Mutating an antibody Fv against TDRD12

The target is the putative ATP-dependent RNA helicase TDRD12 from Bombyx mori, represented by this sequence: LSKPKICWSQNKNTVKLKILIAGIEDYKLKIEDRAVAFSANHCDVEYGFKLELYGVVDVNKSRHSNKGQYVLVTMTKLMCRNWLALT

Our starting Fv, numbered sequentially along each chain, is: VH: QVQLVQSGAEVKKPGASVKVSCKAFGYTFTGYYMHWVRQAPGQGLEWVGWIDPNSGYTKYAQKFQGRVTMTRDTSISTAYMELSRLRSDDTAVYYCARWDEDWDFGAFDIWGQGTMVTVSS VL: DIQMTQSPSSVSASVGDRVTIACRASQDISSYLNWYQQRPGKAPQLLIYAASSLQSGVPSRFSGSGSGTDFTLTINSLQPEDFATYYCQQYDSFPYTFGGGTKLEIK

Structure prediction before any mutation:
């Protein structure tokens, strides 16, 4: 499995994760309380990863979408404070 | 000073192909995705596809898959869109547009002047 | 694909009027919504990005609001140059899609 490049940012309320695969047509993404998992088959390459998150997120207030140049994951923090790292 | 300048109007017959050019001025051409958007007379805007000028990677709207090819020449900062097997409902103004994005917020901030392509028998 | 519905399809108004134009997305697009102005015979121009942020050089009489599925473009104190067609565009989910347009005509 290939690991796509990722980058992330945050504020007190949210963590945003970019999965840097352009033009993806299909993917699977699962957000859990303390984890996010991604998989996709794109241009005959199988991609996947699972991250154990630094903090806890509210799954019901989290979302993801294919923004064209990347997949964006927006996770709502359960506790409104800055994380020291993504994981 | 930042601008996109497109090639001139084209008149084509059904079954032919057309290639429209879009030359970038005043910015780093390879730093932004270039998109193509068309507008039939009296109609709204329709997304055709994009090209990453840095890598040459392309993605097309499903309805154009197999008929459109987007390319670029980075040495002259120019993007191209070629549409083949033309039919009368391809008559439209074709625009190139730069996608400018700051982390997760983006927009088509610079548009070419448009190229009218008329397909008539 | 996300469908973007604009209303009204056309509106007649006078110079000095306040006009609102609505745009509705078929699913939650957060704030990933842009507004463009197209004057007759011209290319579209960016007015508003991120639902409510005014593009540089755009007059302050333009404003955008909304989040989720319902968005509004407001033009305060219409000027002659504002008679144009306005398009919303979402970029939350590929493929990017535009609304059908709202033509603003002089009364």

Every structure and every effect on binding here is computed rather than measured.

Step 1. We begin with heavy-chain D52->N + Y57->W + E101->D, which probably weakens predicted affinity. Position 52 has no steady target contact either way, and the shorter D101 still hydrogen-bonds to target Y70 and rests against it. The larger ring at 57 shifts from target A22 to C43, while heavy-chain K59 loses its hydrogen bond to the target G23 backbone. That rearrangement may outweigh new bonds between light-chain D92 and target K67.

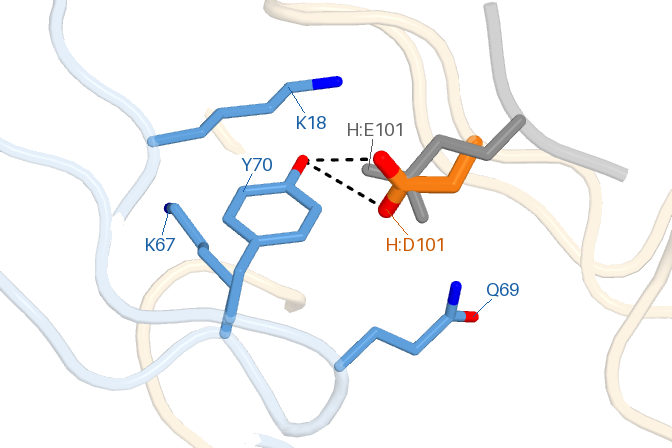
Heavy-chain E101->D, with the old side chain gray, the new one orange, and target K18, K67, Q69 and Y70 blue. These views use one predicted model apiece and draw its polar contacts as dashes; some don't hold up in repeat predictions, and the text doesn't count them.

Step 2. By the model's reckoning, heavy-chain K59->S binds about as well as the incumbent, still our starting design. Lysine forms a salt bridge with target E25 and a hydrogen bond to G23, whereas serine only grazes G23. Perhaps those bonds add little, or a new one from heavy-chain Y57 to the target A22 backbone compensates. We keep lysine.

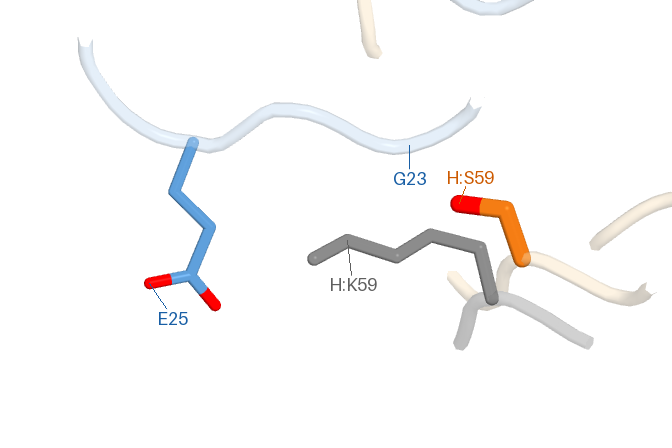
Heavy-chain K59->S beside target G23 and E25.

Step 3. For heavy-chain D52->N + G106->A, the predicted outcome against the incumbent is a wash. Neither position steadily touches the target, before or after. Elsewhere, heavy-chain W103 trades its backbone hydrogen bonds for packing against target L17 and L72, and heavy-chain D104 loses its salt bridge to target K16. Nonpolar gains may balance polar losses, and the incumbent stays.

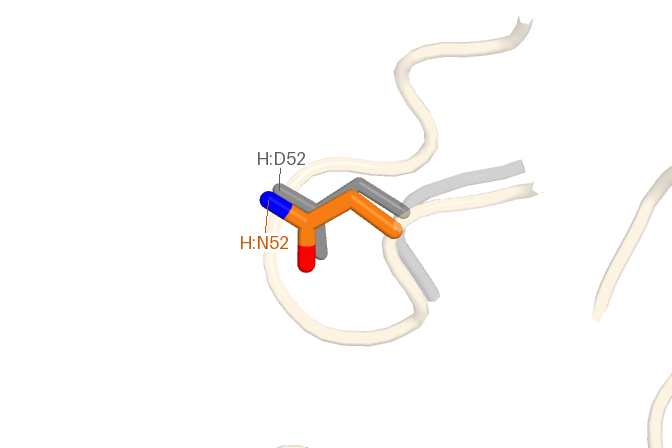
Heavy-chain D52->N, with no target residue near enough to draw.

Step 4. With heavy-chain D52->S, predicted binding is slightly improved. A small neutral side chain replaces an acid, but neither holds a contact with the target, so the contacts do not explain the gain. This variant becomes the incumbent.

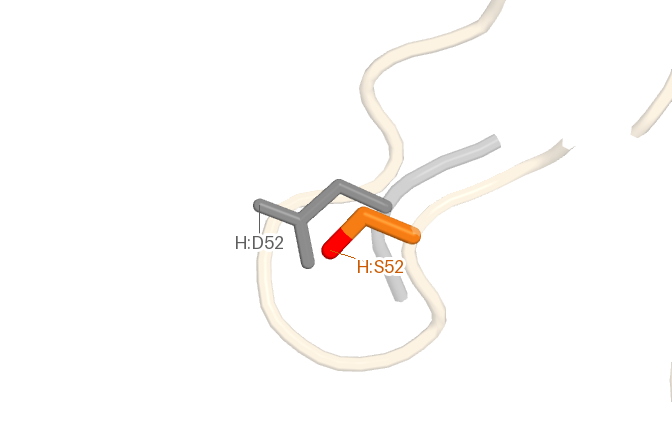
Heavy-chain D52->S, with no target residue in drawing range.

Step 5. Heavy-chain W103->Q weakens predicted affinity. In this CDR-H3 position, tryptophan lies against the target's strand residues C7, W8, S9, K16 and K18. Glutamine retains the backbone hydrogen bonds to target K18 and Y70 but gives up all that packing. Since this mutation comes alone, we can infer that the broad ring matters. Added packing by heavy-chain D104 against target K16 and L72 apparently cannot replace it, and tryptophan stays.

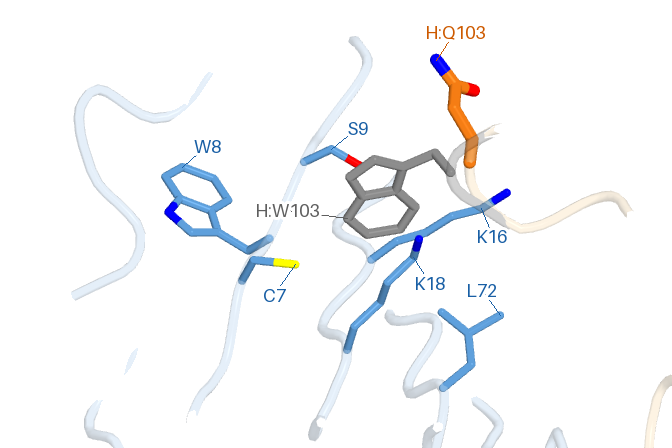
Heavy-chain W103->Q among target C7, W8, S9, K16, K18 and L72.

Step 6. The model makes heavy-chain S52->N + E101->Y about as good a binder as the incumbent. Position 52 still lacks a steady contact. At 101, tyrosine gives up glutamate's hydrogen bond to target Y70, bonds to the K67 backbone instead, and leans on Q69 as well as Y70. This target loop seems to accept either polar partner. Neither mutation is kept.

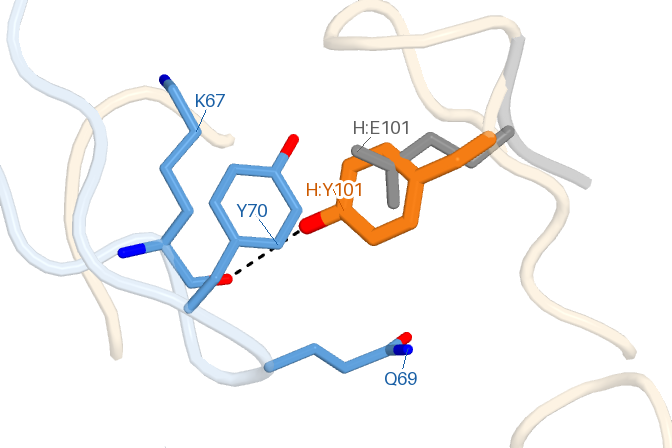
Heavy-chain E101->Y beside target K67, Q69 and Y70.

Step 7. For heavy-chain S52->N + light-chain A50->E, the computed outcome is roughly a tie. Neither site engages the target steadily in either form, so the added acid finds no lasting partner there. Heavy-chain E101 picks up a hydrogen bond to target Q69 without evident benefit, and the incumbent stands.

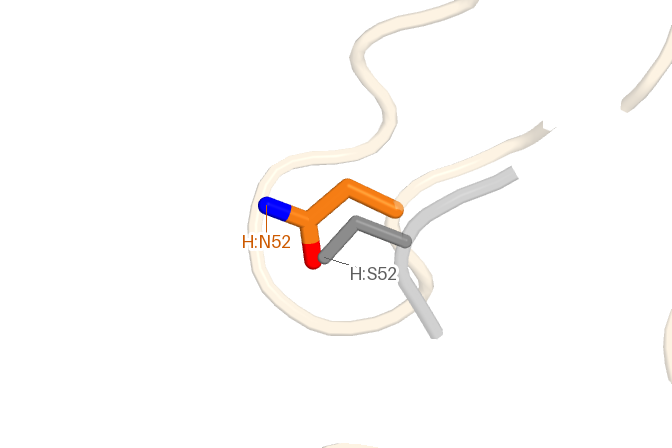
Heavy-chain S52->N, with no target residue close enough to show.

Step 8. Binding-wise, heavy-chain S52->N + D102->E is predicted to be slightly improved. Glutamate keeps the charge at 102 and lengthens its reach, yet neither position has a steady target contact before or after. The contacts offer no explanation, and we cannot divide the credit. Both mutations enter the incumbent.

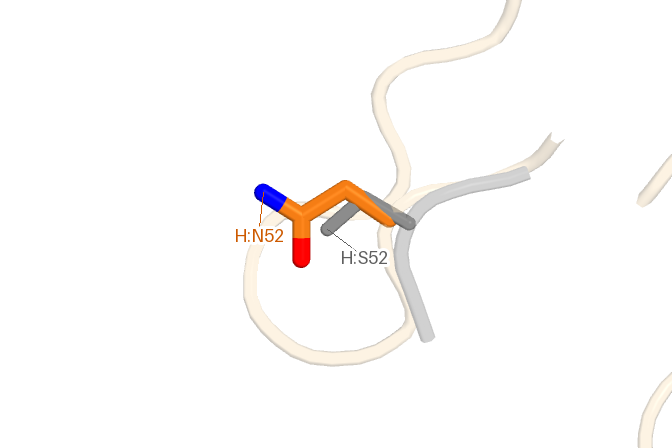
Heavy-chain S52->N, with the target too distant to draw.

Step 9. Heavy-chain Y57->W + E102->D lowers predicted affinity. In the incumbent, Y57 nestles against target A22 and G23 and hydrogen-bonds to the A22 backbone. Tryptophan holds none of these contacts, and position 102 remains unengaged. Together with step 1, this suggests that tyrosine fits this loop better than the bulkier ring, though the return to D102 may contribute. We keep neither mutation.

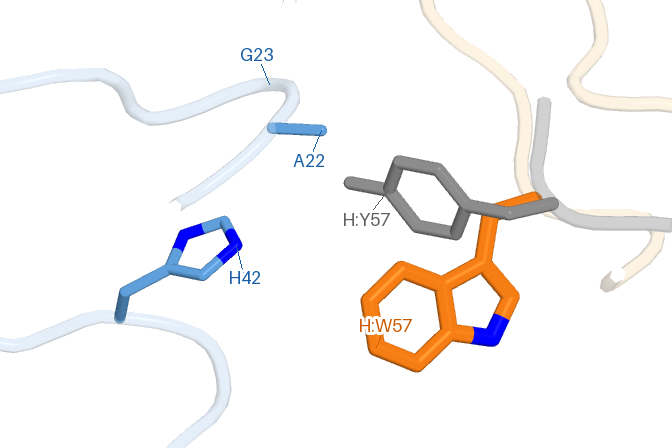
Heavy-chain Y57->W near target A22, G23 and H42.

Step 10. By the model's estimate, heavy-chain E102->D + light-chain S30->N binds slightly more weakly than the incumbent. Asparagine, like serine, only brushes target R63, and neither acid at 102 makes a steady contact. The contacts leave this small loss unexplained, and the incumbent remains.

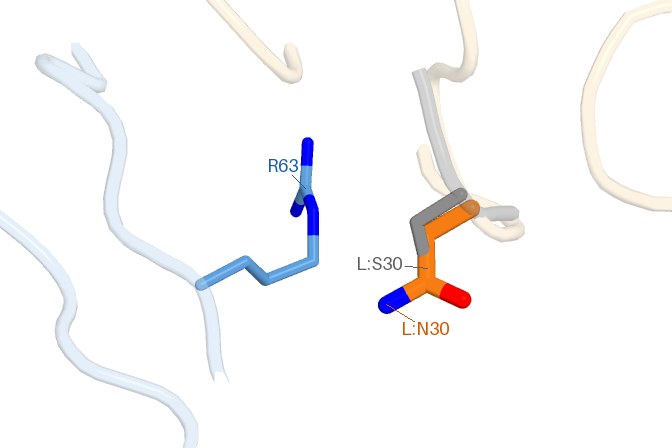
Light-chain S30->N beside target R63.

Step 11. For heavy-chain Y33->F + E102->D, the predicted outcome is a loss. Without the hydroxyl, the ring at 33 still meets target Q69 and now also reaches A22, while heavy-chain Y57 loses its packing and hydrogen bond there. Dislodging Y57 may be the cost, although we cannot exclude an effect from 102, which again has no steady contact. Both mutations are dropped.

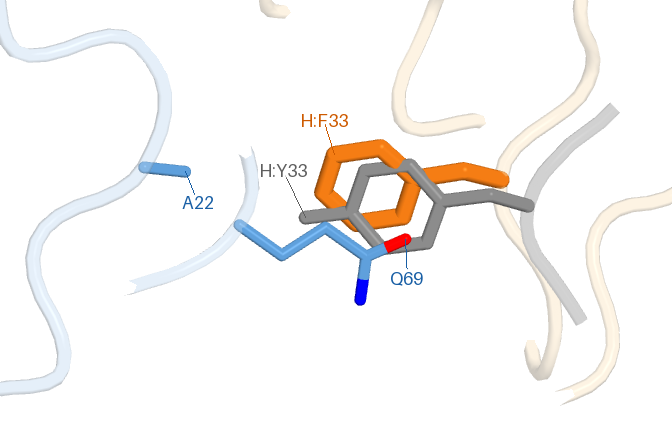
Heavy-chain Y33->F with target A22 and Q69.

Step 12. With heavy-chain E102->D + light-chain S30->Y, modelled binding is essentially unchanged. Position 102 stays unengaged, while tyrosine settles against target R63, which serine only skims. However, light-chain D28 loses its backbone hydrogen bond to that arginine, and packing shifts elsewhere. These changes may cancel, and we retain the incumbent.

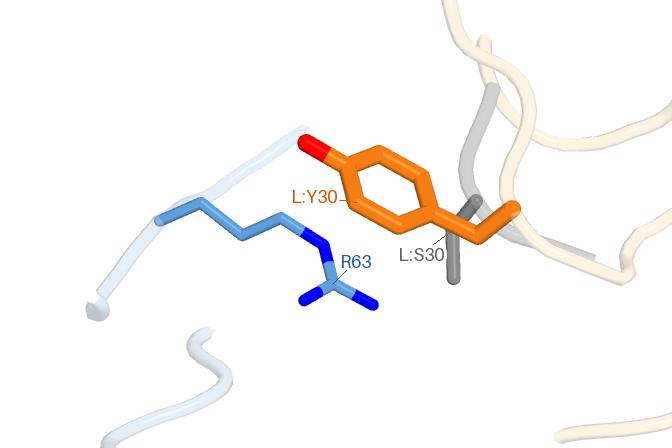
Light-chain S30->Y beside target R63.

Step 13. Heavy-chain Y32->H + heavy-chain Y33->W + light-chain S93->W improves predicted affinity. Serine at 93 hardly reaches target S65 and N66, whereas tryptophan covers both and extends to Y27. Heavy-chain W33 keeps the contact with target Q69 and adds A22, and light-chain Y91 gains packing against target K67. Heavy-chain position 32 has no steady contact either way. Broader aromatic coverage plausibly explains the gain, but no mutation is isolated, and step 11 shows that reaching A22 is no guarantee. All three go forward.

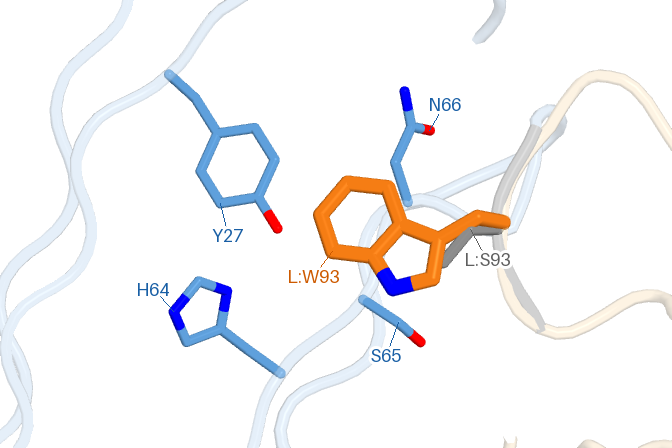
Light-chain S93->W with target Y27, H64, S65 and N66.

Step 14. By the model's reckoning, heavy-chain W103->Y + light-chain W93->S is a far weaker binder than the incumbent. The variant cannot be placed reliably on the target, so its contacts are unknown. Previously, W103 covers the strand patch around target W8, and W93 covers target Y27, S65 and N66. Shrinking both likely removes too much packing, though their shares are uncertain. Both tryptophans stay.

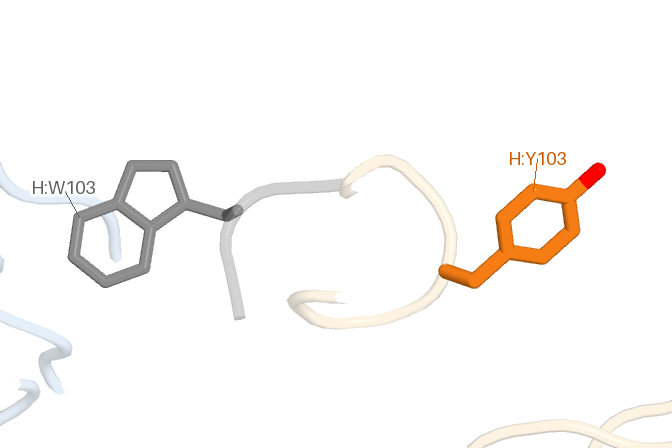
Heavy-chain W103->Y, with the old binder overlaid on the new pose and no target residue near enough to draw.

The best design overall comes from step 13. Relative to the start, it carries heavy-chain Y32->H + Y33->W + D52->N + D102->E and light-chain S93->W. It is predicted to bind far better than the starting Fv, with a confidently modelled interface.

Its sequence is: VH: QVQLVQSGAEVKKPGASVKVSCKAFGYTFTGHWMHWVRQAPGQGLEWVGWINPNSGYTKYAQKFQGRVTMTRDTSISTAYMELSRLRSDDTAVYYCARWDEEWDFGAFDIWGQGTMVTVSS VL: DIQMTQSPSSVSASVGDRVTIACRASQDISSYLNWYQQRPGKAPQLLIYAASSLQSGVPSRFSGSGSGTDFTLTINSLQPEDFATYYCQQYDWFPYTFGGGTKLEIK

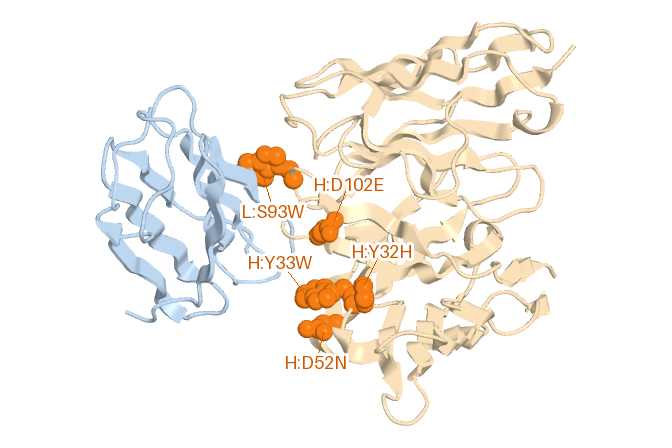
The final complex, with the target pale blue, the binder pale orange, and side chains that differ from the start as orange spheres.

So what does this target want? The predictions favor broad aromatic side chains, most clearly heavy-chain W103 against the strands carrying target C7 to S9, K16 and K18. As part of a combined change, they also favor light-chain W93 over target Y27, S65 and N66, and heavy-chain W33 against target A22 and Q69.

Around these rings, the best model pairs acids with basic residues: heavy-chain D104 with target K16, and light-chain D92 with target R63. Light-chain Y32, Y91, F94 and Y96 hold the target's N66 to G68 stretch. None of these supporting positions is tested by mutation. Heavy-chain 59 tolerates lysine or serine, and 101 appears to accept glutamate or tyrosine.

The predictions argue against glutamine at heavy-chain 103, and strongly against shrinking heavy-chain W103 and light-chain W93 together. More tentatively, they disfavor heavy-chain W57 and F33, both of which come with position 57 losing its hold on target A22.